Mutating a nanobody against an Actinomycetes DUF2188 domain-containing protein

Target, the DUF2188 domain-containing protein (possibly one domain of it): MPNGDVHTVHRDGTWLNEVEGQHAPLDGTFDRKDDAVAAGRKDADARGVEHVIHGLDGQIHEKNSHGHDPRNVPG

Starting nanobody, numbered sequentially along the chain: QLQLVESGGGLVQAGGSMRLSCAASGSISNQAMGWHRQAPGKQRELVAAIAKYDTEYDDSVKGRFTISRDNTKNTVYLQMNSLKVEDTAVYYCARIVSSYYRARTYWGQGTQVTVSS

Modelled complex:
């Protein structure tokens, strides 16, 4: 039961969100990175998966975890 | 096949400025374009990238280098100011095509930049 992480990537002049293991990107393309990141975070939250943000060079620049661990770090 | 040809490199004194150009054989208006550099014995590294509305810079060049483009000339530029000896490298223009599982990079031939003290 793998839930694919949501990736924000740039392609063909726009930013978009893709889910690992799915053919089609999620609905919506975005002119600006920040708008795509906001939409991708919302989708990743709803899916309970990580949100992975790529730079224009295609490399991973940021990962955001949404895995639930109620024993989070000390404190 | 989009071909990329860099020009504008050469010898410059530290503290000086230089502008690199990258002429593309076709439209770049929908492309992520970048400048990378490779010093002798080092890996090729991103310097700056540009898309339709966004730019990204390596931290080592922020405030000194500016990437820009002119879509009517199918040309990408790298304005380099306050050059340092450690900026010496071969500079490559790149077109970057990405998906979540792969980035493909298509390179030009490179142009040498040498910064002397």
């Amino acid at each position: 039961m793998p839930n694919g992480d949501v990736h924000t990537v740039h392609r063909d002049g726009t930013w978009l969100n893709e889910v690992e293991g799915q053919h089609a990107p999620l609905d919506g393309t975005f002119d600006r990175k920040d708008d795509a990141v906001a939409a991708g975070r919302k989708d990743a939250d709803a899916r309970g998966v990580e949100h992975v943000i790529h730079g224009l060079d295609g490399q991973i620049h940021e990962k955001n975890s949404h895995g639930h661990d109620p024993r989070n770090v000390p404190g | 096949q989009l071909q990329l040809v860099e020009s504008g490199g050469g010898l410059v004194q530290a503290g000086g400025s230089m502008r690199l150009s990258c002429a593309a054989s076709g439209s770049i208006s929908n492309q992520a374009m970048g400048w990378h550099r490779q010093a002798p014995g080092k890996q090729r590294e991103l310097v700056a990238a540009i898309a339709k509305y966004d730019t990204e810079y390596d931290d080592s060049v922020k405030g000194r280098f500016t990437i820009s483009r002119d879509n009517t000339k199918n040309t990408v530029y790298l304005q380099m100011n306050s050059l340092k000896v450690e900026d010496t490298a071969v500079y490559y223009c790149a077109r970057i095509v990405s998906s979540y599982y792969r980035a493909r990079t298509y390179w030009g031939q490179g142009t040498q930049v040498t910064v002397s003290s």

Every structure and binding outcome here is a computed prediction rather than a measurement.

Step 1. Model output for Tyr100Gly: improved binding to the target. In the starting binder, this CDR3 tyrosine lies against target His7, Glu18 and Glu20 and hydrogen-bonds with Glu18 and Gly21. Glycine gives all that up and only grazes target Arg11. However, binder Tyr101 now rests on target His7 and Val9, and binder Ser98 gains a hydrogen bond to target Arg11, although CDR3 loses packing at target Asp57 and Gly58. A more flexible loop may simply settle better. This design becomes the incumbent.

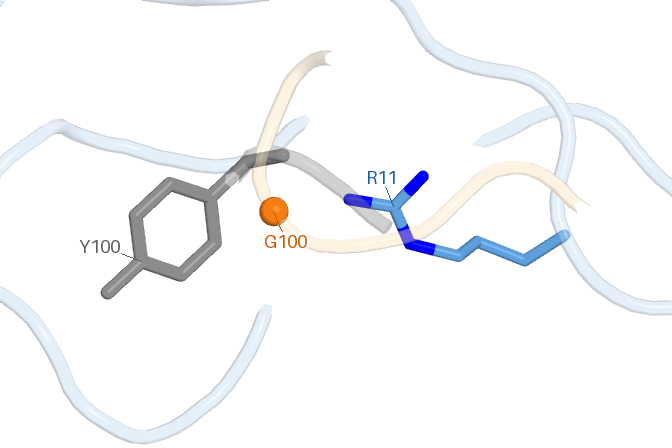
Tyr100Gly near target Arg11, with the old binder overlaid on the new pose, the old side chain gray, the new residue orange and the target blue. Each close-up shows one of several predicted models, with close polar atoms joined by dashes; the text goes by what most predictions agree on, which may be fewer bonds.

Step 2. Predicted annotation for Ile96Thr: affinity-enhancing. Isoleucine at this CDR3 position only brushes target Leu56 and Asp57, whereas threonine sits against Asp57. A smaller, polar side chain plausibly makes a better neighbor for a carboxylate. Binder Asn30 and Ala32 also reach target Asp12 and Leu56, respectively, and binder Tyr101 trades contact with target Val9 and His54 for a backbone hydrogen bond to Glu18. Thr96 joins Gly100 in the incumbent.

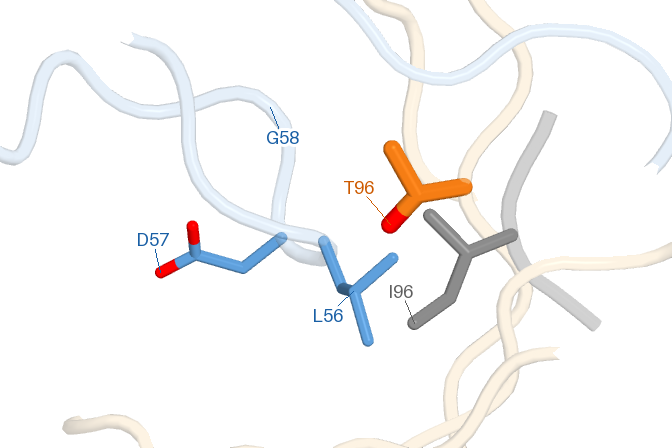
Ile96Thr beside target Leu56, Asp57 and Gly58.

Step 3. Scoring Arg104Glu gives a predicted verdict of neutral. Neither residue makes lasting contact with the target from this part of CDR3, which probably explains why even a charge reversal goes unnoticed. Arg104 stays.

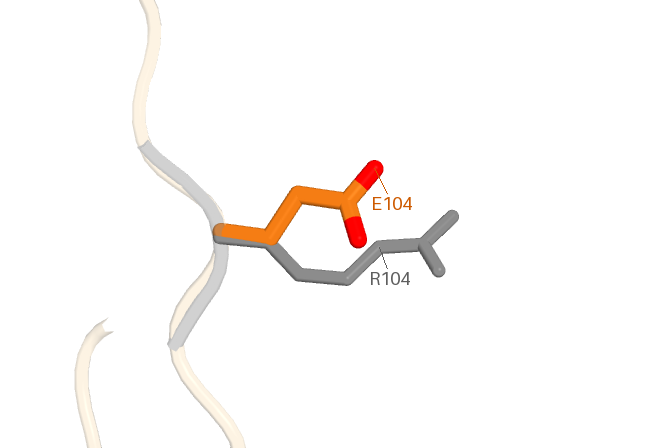
Arg104Glu, with no target residue near enough to draw.

Step 4. Ala51Gln leaves the binder's predicted hold on the target far looser than the incumbent's. Both residues sit in CDR2 against target His10 and Leu56, but with glutamine, hydrogen bonds from binder Ser98 to target Arg11 and from binder Tyr101 to target Glu18 disappear. My reading is that the site fits a methyl group, and a longer polar chain disturbs the fit further along. Ala51 stays.

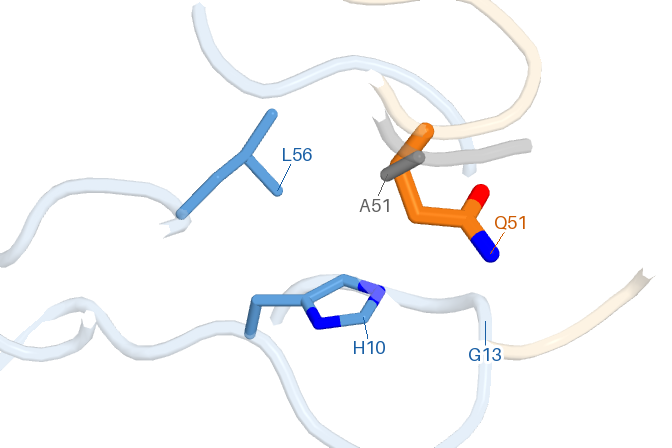
Ala51Gln among target His10, Gly13 and Leu56.

Step 5. For Glu56Ser, Ser99Trp and Thr105Arg together, the model reports greatly impaired binding. Glu56 in CDR2 forms a salt bridge with target Lys33, lies against Gly55 and Leu56, and hydrogen-bonds to the Leu56 backbone. Serine hardly reaches Leu56. In CDR3, Trp99 only skims target Arg11, as serine does, while Arg105 gains contact with target Asp57 and Gln59. Losing the glutamate is the likeliest cause, though this step cannot separate the three. None is kept.

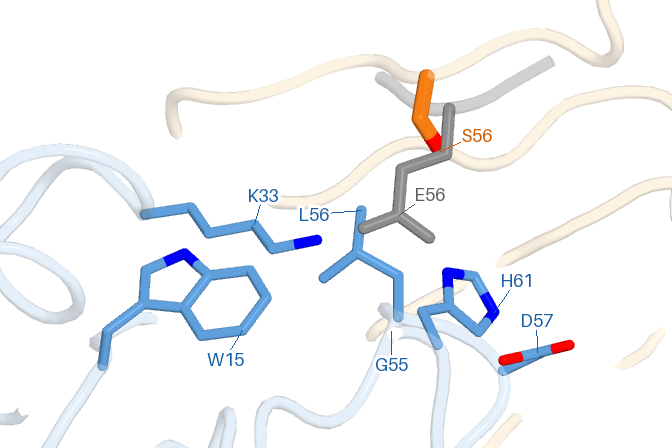
Glu56Ser with target Trp15, Lys33, Gly55, Leu56, Asp57 and His61.

Step 6. Tyr101Pro is annotated as affinity-neutral in the prediction. This CDR3 tyrosine touches target His7 and Glu20 and hydrogen-bonds through its backbone to Glu18. Proline, which has no backbone NH, keeps no stable contact, and binder Ser98 loses a hydrogen bond to target Arg11 too. These interactions apparently matter less than their appearance suggests. The incumbent stands.

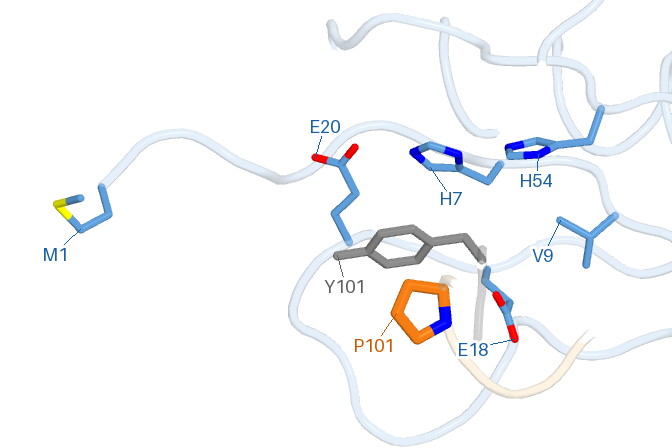
Tyr101Pro near target His7, Val9, Glu18 and Glu20.

Step 7. Ile50Phe, Tyr53Lys and Asp54Glu are scored together, and the computed verdict is a large loss. All lie in CDR2. Position 50 has only glancing contact with target Leu56 either way. Lys53 gives up the tyrosine's packing against target Asp31 and Arg32, while Glu54 keeps the hydrogen bonds to target Trp15 and the Lys33 backbone and adds contact with Arg32 and Lys33. The missing ring or strain from the larger residues could be responsible, but no mutation is isolated. All are dropped.

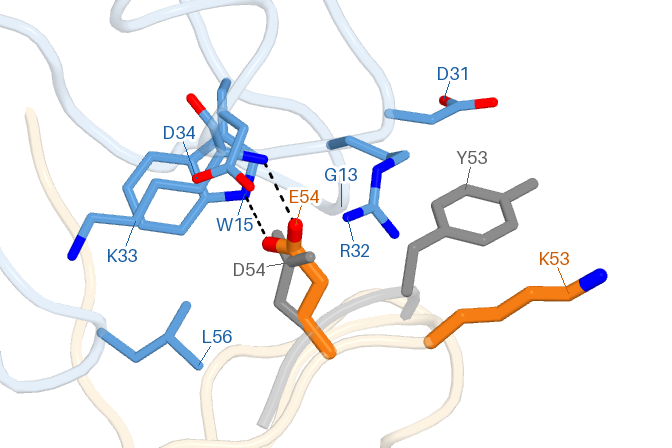
Asp54Glu and Tyr53Lys with target Trp15, Asp31, Arg32 and Lys33.

Step 8. Ala32Asn, Tyr53Arg and Thr55Phe leave the modeled hold much looser than the incumbent's. In CDR1, Asn32 replaces alanine's packing against target Leu56 with hydrogen bonds to His10 and the Leu56 backbone. In CDR2, Arg53 forms a salt bridge with target Asp31 but sits near the like-charged Arg32, and binder Phe55 scarcely meets the target. Charge repulsion or the cost of burying polar groups may outweigh the new bonds, though the blame cannot be assigned. The incumbent is unchanged.

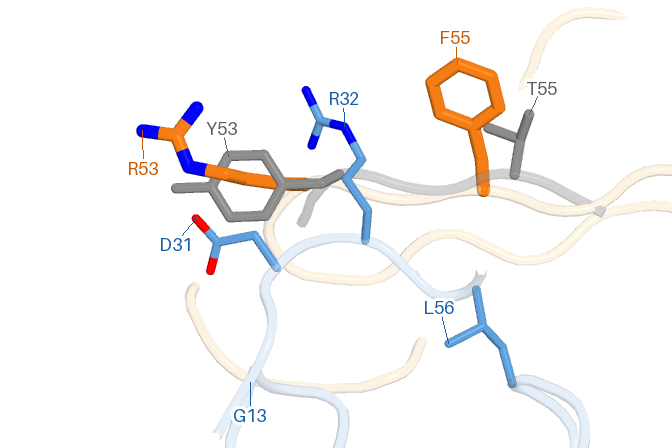
Tyr53Arg and Thr55Phe with target Gly13, Asp31, Arg32 and Leu56.

Step 9. Model output for Tyr101Asn: essentially unaltered binding. Asparagine keeps contact with target His7 but loses Glu20 and the hydrogen bond to Glu18. Binder Ser98 swaps a hydrogen bond to target Arg11 for one to the His10 backbone. As with proline, position 101 seems not to need its ring. The mutation is not carried forward.

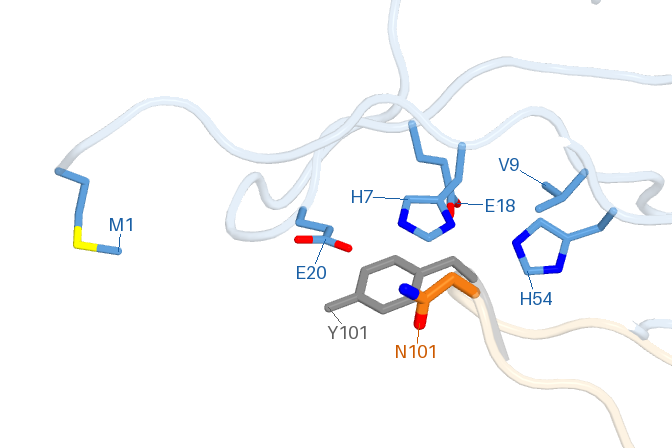
Tyr101Asn near target His7, Val9, Glu18 and Glu20.

Step 10. The computed annotation for Ser99Asp is affinity-neutral. An acid near target Arg11 could in principle form a salt bridge, but this CDR3 aspartate only grazes the arginine, just as serine does. Opposite charges presumably need better geometry than this to help. Ser99 stays.

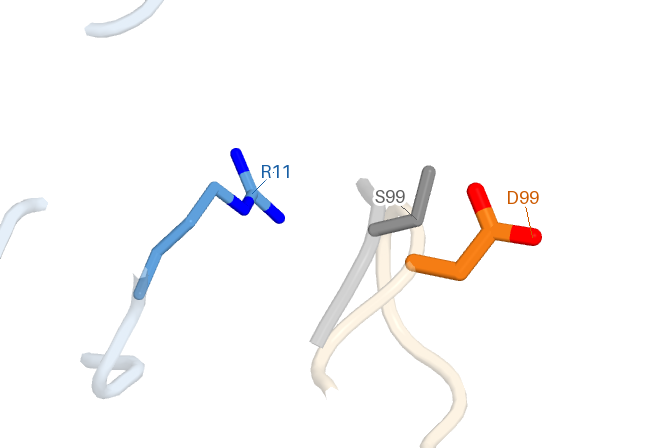
Ser99Asp beside target Arg11.

Step 11. Scoring Asp54Leu returns a large predicted loss. The CDR2 aspartate hydrogen-bonds to target Trp15 and the backbone of Lys33. The leucine variant has no reliable modeled pose, so its contacts cannot be interpreted. A hydrocarbon side chain can make neither bond, which suggests that this polar site helps anchor the binder. Asp54 stays.

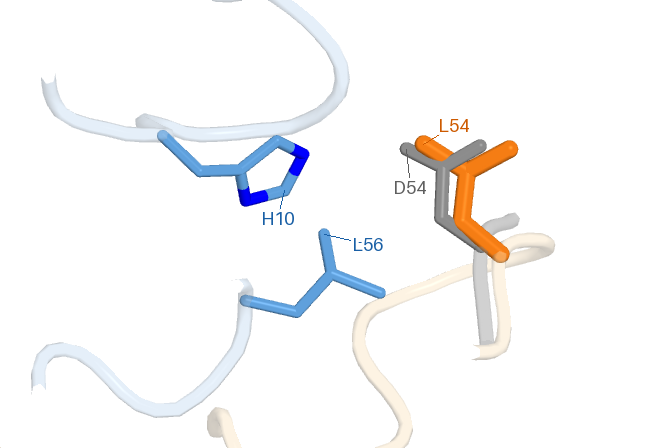
Asp54Leu with target His10 and Leu56, the old binder overlaid on the new pose.

Step 12. Tyr53Phe leaves the predicted hold about where the incumbent has it. Phenylalanine lies against target Asp31 and Arg32 just as tyrosine does, so the hydroxyl appears dispensable. The incumbent keeps Tyr53.

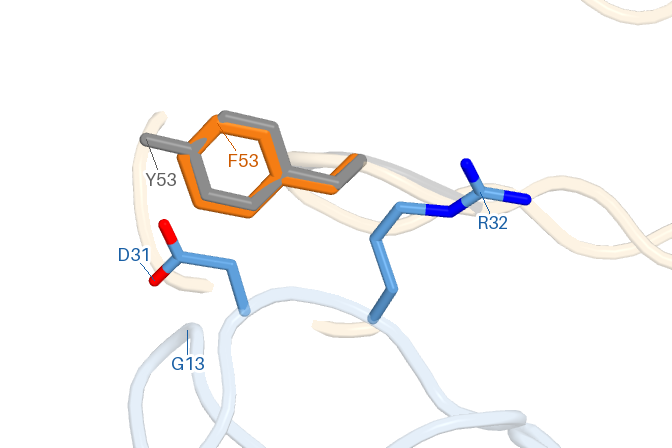
Tyr53Phe with target Gly13, Asp31 and Arg32.

Step 13. For Tyr53His, the model again reports little change in binding. The smaller ring keeps contact with target Asp31 and lets go of Arg32. Position 53 thus seems to accept several flat rings, while lysine and arginine have appeared only alongside other mutations. Tyr53 remains.

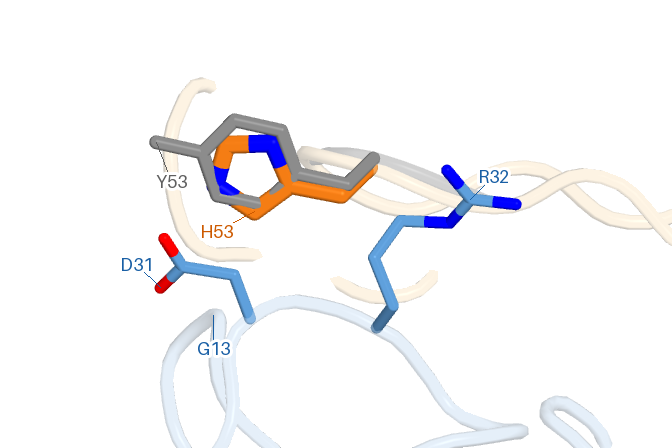
Tyr53His with target Gly13, Asp31 and Arg32.

Step 14. Predicted annotation for Gly100Thr: affinity-neutral. Glycine's backbone hydrogen-bonds to target Arg11, whereas threonine rests on His7 and Glu18 and hydrogen-bonds to the latter. Binder Tyr101 loses its own contacts with those two residues and bonds to the backbone of target Gly21 instead. This looks like one residue taking over its neighbor's job for no net gain. The incumbent stands.

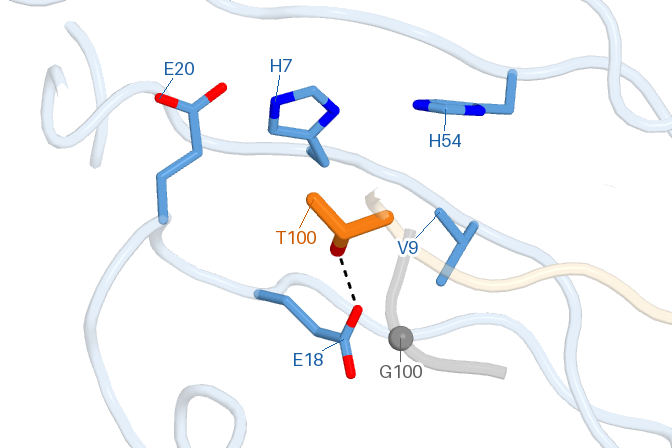
Gly100Thr near target His7, Glu18 and Glu20, the old binder overlaid on the new pose.

Step 15. Lys52Arg is scored, and the computed verdict is neutral. Both side chains carry a positive charge, and from this CDR2 position both only brush target Gly13, so there is probably little for the swap to alter. Lys52 stays.

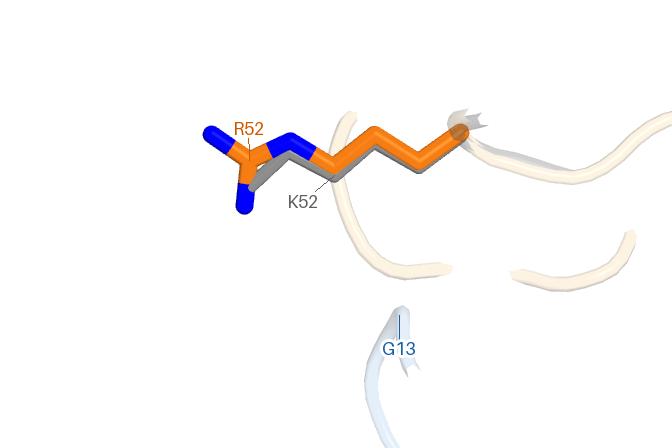
Lys52Arg beside target Gly13.

Step 16. Glu56His leaves the expected hold looser than the incumbent's. Histidine finds target His61 but gives up the salt bridge to Lys33, the packing against Gly55 and Leu56, and the hydrogen bond to the Leu56 backbone. This single mutation supports the suspicion from step 5: glutamate seems worth having even with the like-charged target Asp57 nearby. Glu56 stays.

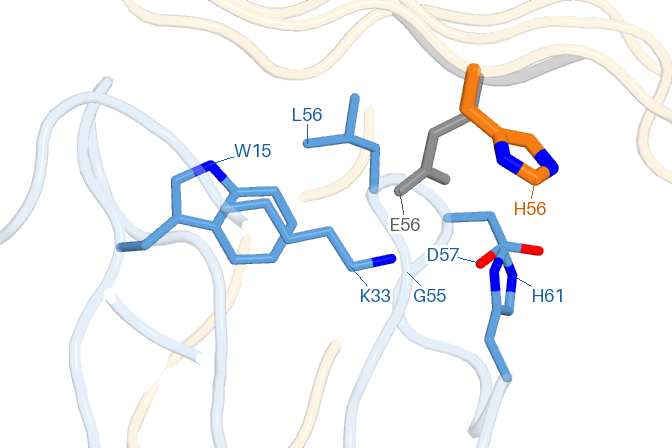
Glu56His with target Trp15, Lys33, Gly55, Leu56, Asp57 and His61.

Step 17. Model output for Thr96Lys: severely impaired binding. Lysine still touches target Asp57 and adds a hydrogen bond to its backbone, but forms no salt bridge. The pose shifts, binder Ser98 keeps only packing in place of its hydrogen bonds to target Arg11, and binder Asn30 leaves target Asp12. Since threonine also beats isoleucine, the position probably suits something small and polar. Thr96 stays.

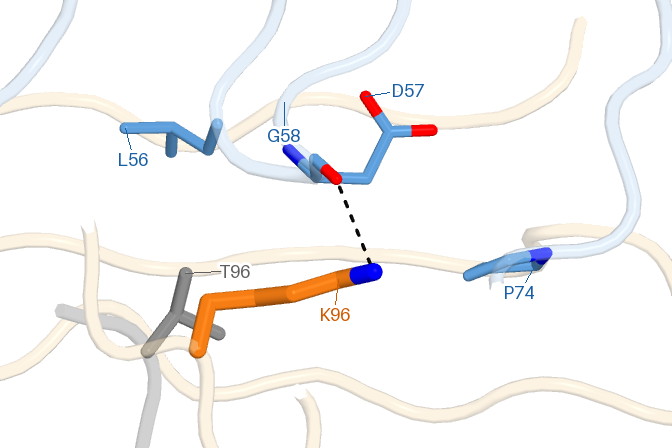
Thr96Lys with target Leu56, Asp57, Gly58 and Pro74.

Step 18. Gly100Tyr, Arg102Gly and Ala103Ser together carry a predicted annotation of affinity-enhancing. The restored CDR3 tyrosine again lies against target His7, Glu18 and Glu20 and hydrogen-bonds with Glu18 and Gly21. Binder position 102 has no lasting contact before or after, and Ser103 only skims target Gly58, where alanine sits snugly. CDR1 rearranges too, gaining packing at target His10 and Gly13 but losing a backbone hydrogen bond to Gly13. Gly102 may supply flexibility that lets the tyrosine fit, though no variant separates the three mutations. All are kept.

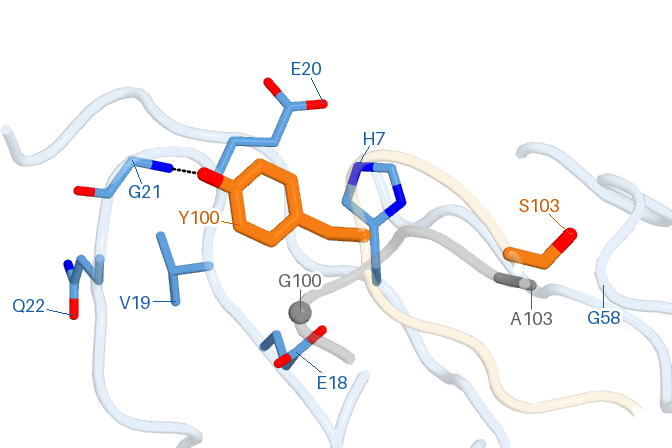
Gly100Tyr and Ala103Ser with target His7, Glu18, Glu20, Gly21 and Gly58, the old binder overlaid on the new pose.

The best design overall is the one from step 18. With position 100 back to tyrosine, it differs from the start by Ile96Thr, Arg102Gly and Ala103Ser. Its predicted binding is far better than the starting nanobody's, and its interface is modeled with confidence.

Final sequence: QLQLVESGGGLVQAGGSMRLSCAASGSISNQAMGWHRQAPGKQRELVAAIAKYDTEYDDSVKGRFTISRDNTKNTVYLQMNSLKVEDTAVYYCARTVSSYYGSRTYWGQGTQVTVSS

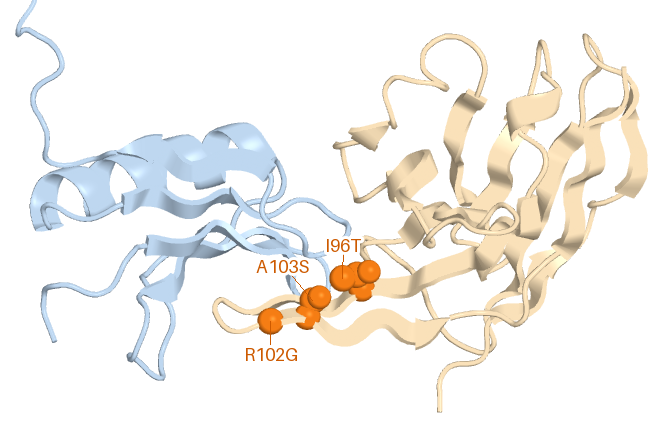
The whole final complex, with the target pale blue, the binder pale orange and side chains that differ from the start as orange spheres.

So what does this target want? Above all, the predictions favor preserving the binder's CDR2 contacts. That means a small Ala51 against target His10 and Leu56, a hydrogen-bond acceptor such as Asp54 for target Trp15 and the Lys33 backbone, and Glu56 to pair with the charge of target Lys33. Binder position 53 does about equally well with tyrosine, phenylalanine or histidine beside target Asp31.

In CDR3, they favor a small polar Thr96 next to target Asp57, and Tyr100 across target His7, Glu18 and Glu20 when accompanied by binder Gly102 and Ser103. In the original loop, glycine does better at 100, so context matters. The final model also has backbone hydrogen bonds from binder Ser98 to target His10 and Arg11, and salt bridges from binder Lys52 and Arg95 to target Asp31 and Asp12, respectively, though their individual worth is untested.

The predictions argue against a long side chain at binder position 51 or 96, a hydrophobic one at 54, and losing the acid at 56. The single mutations tried at 52, 99, 101 and 104 change little. A new hydrogen bond or salt bridge is not enough reason to keep a mutation, since several designs gain one and are still predicted to bind far worse.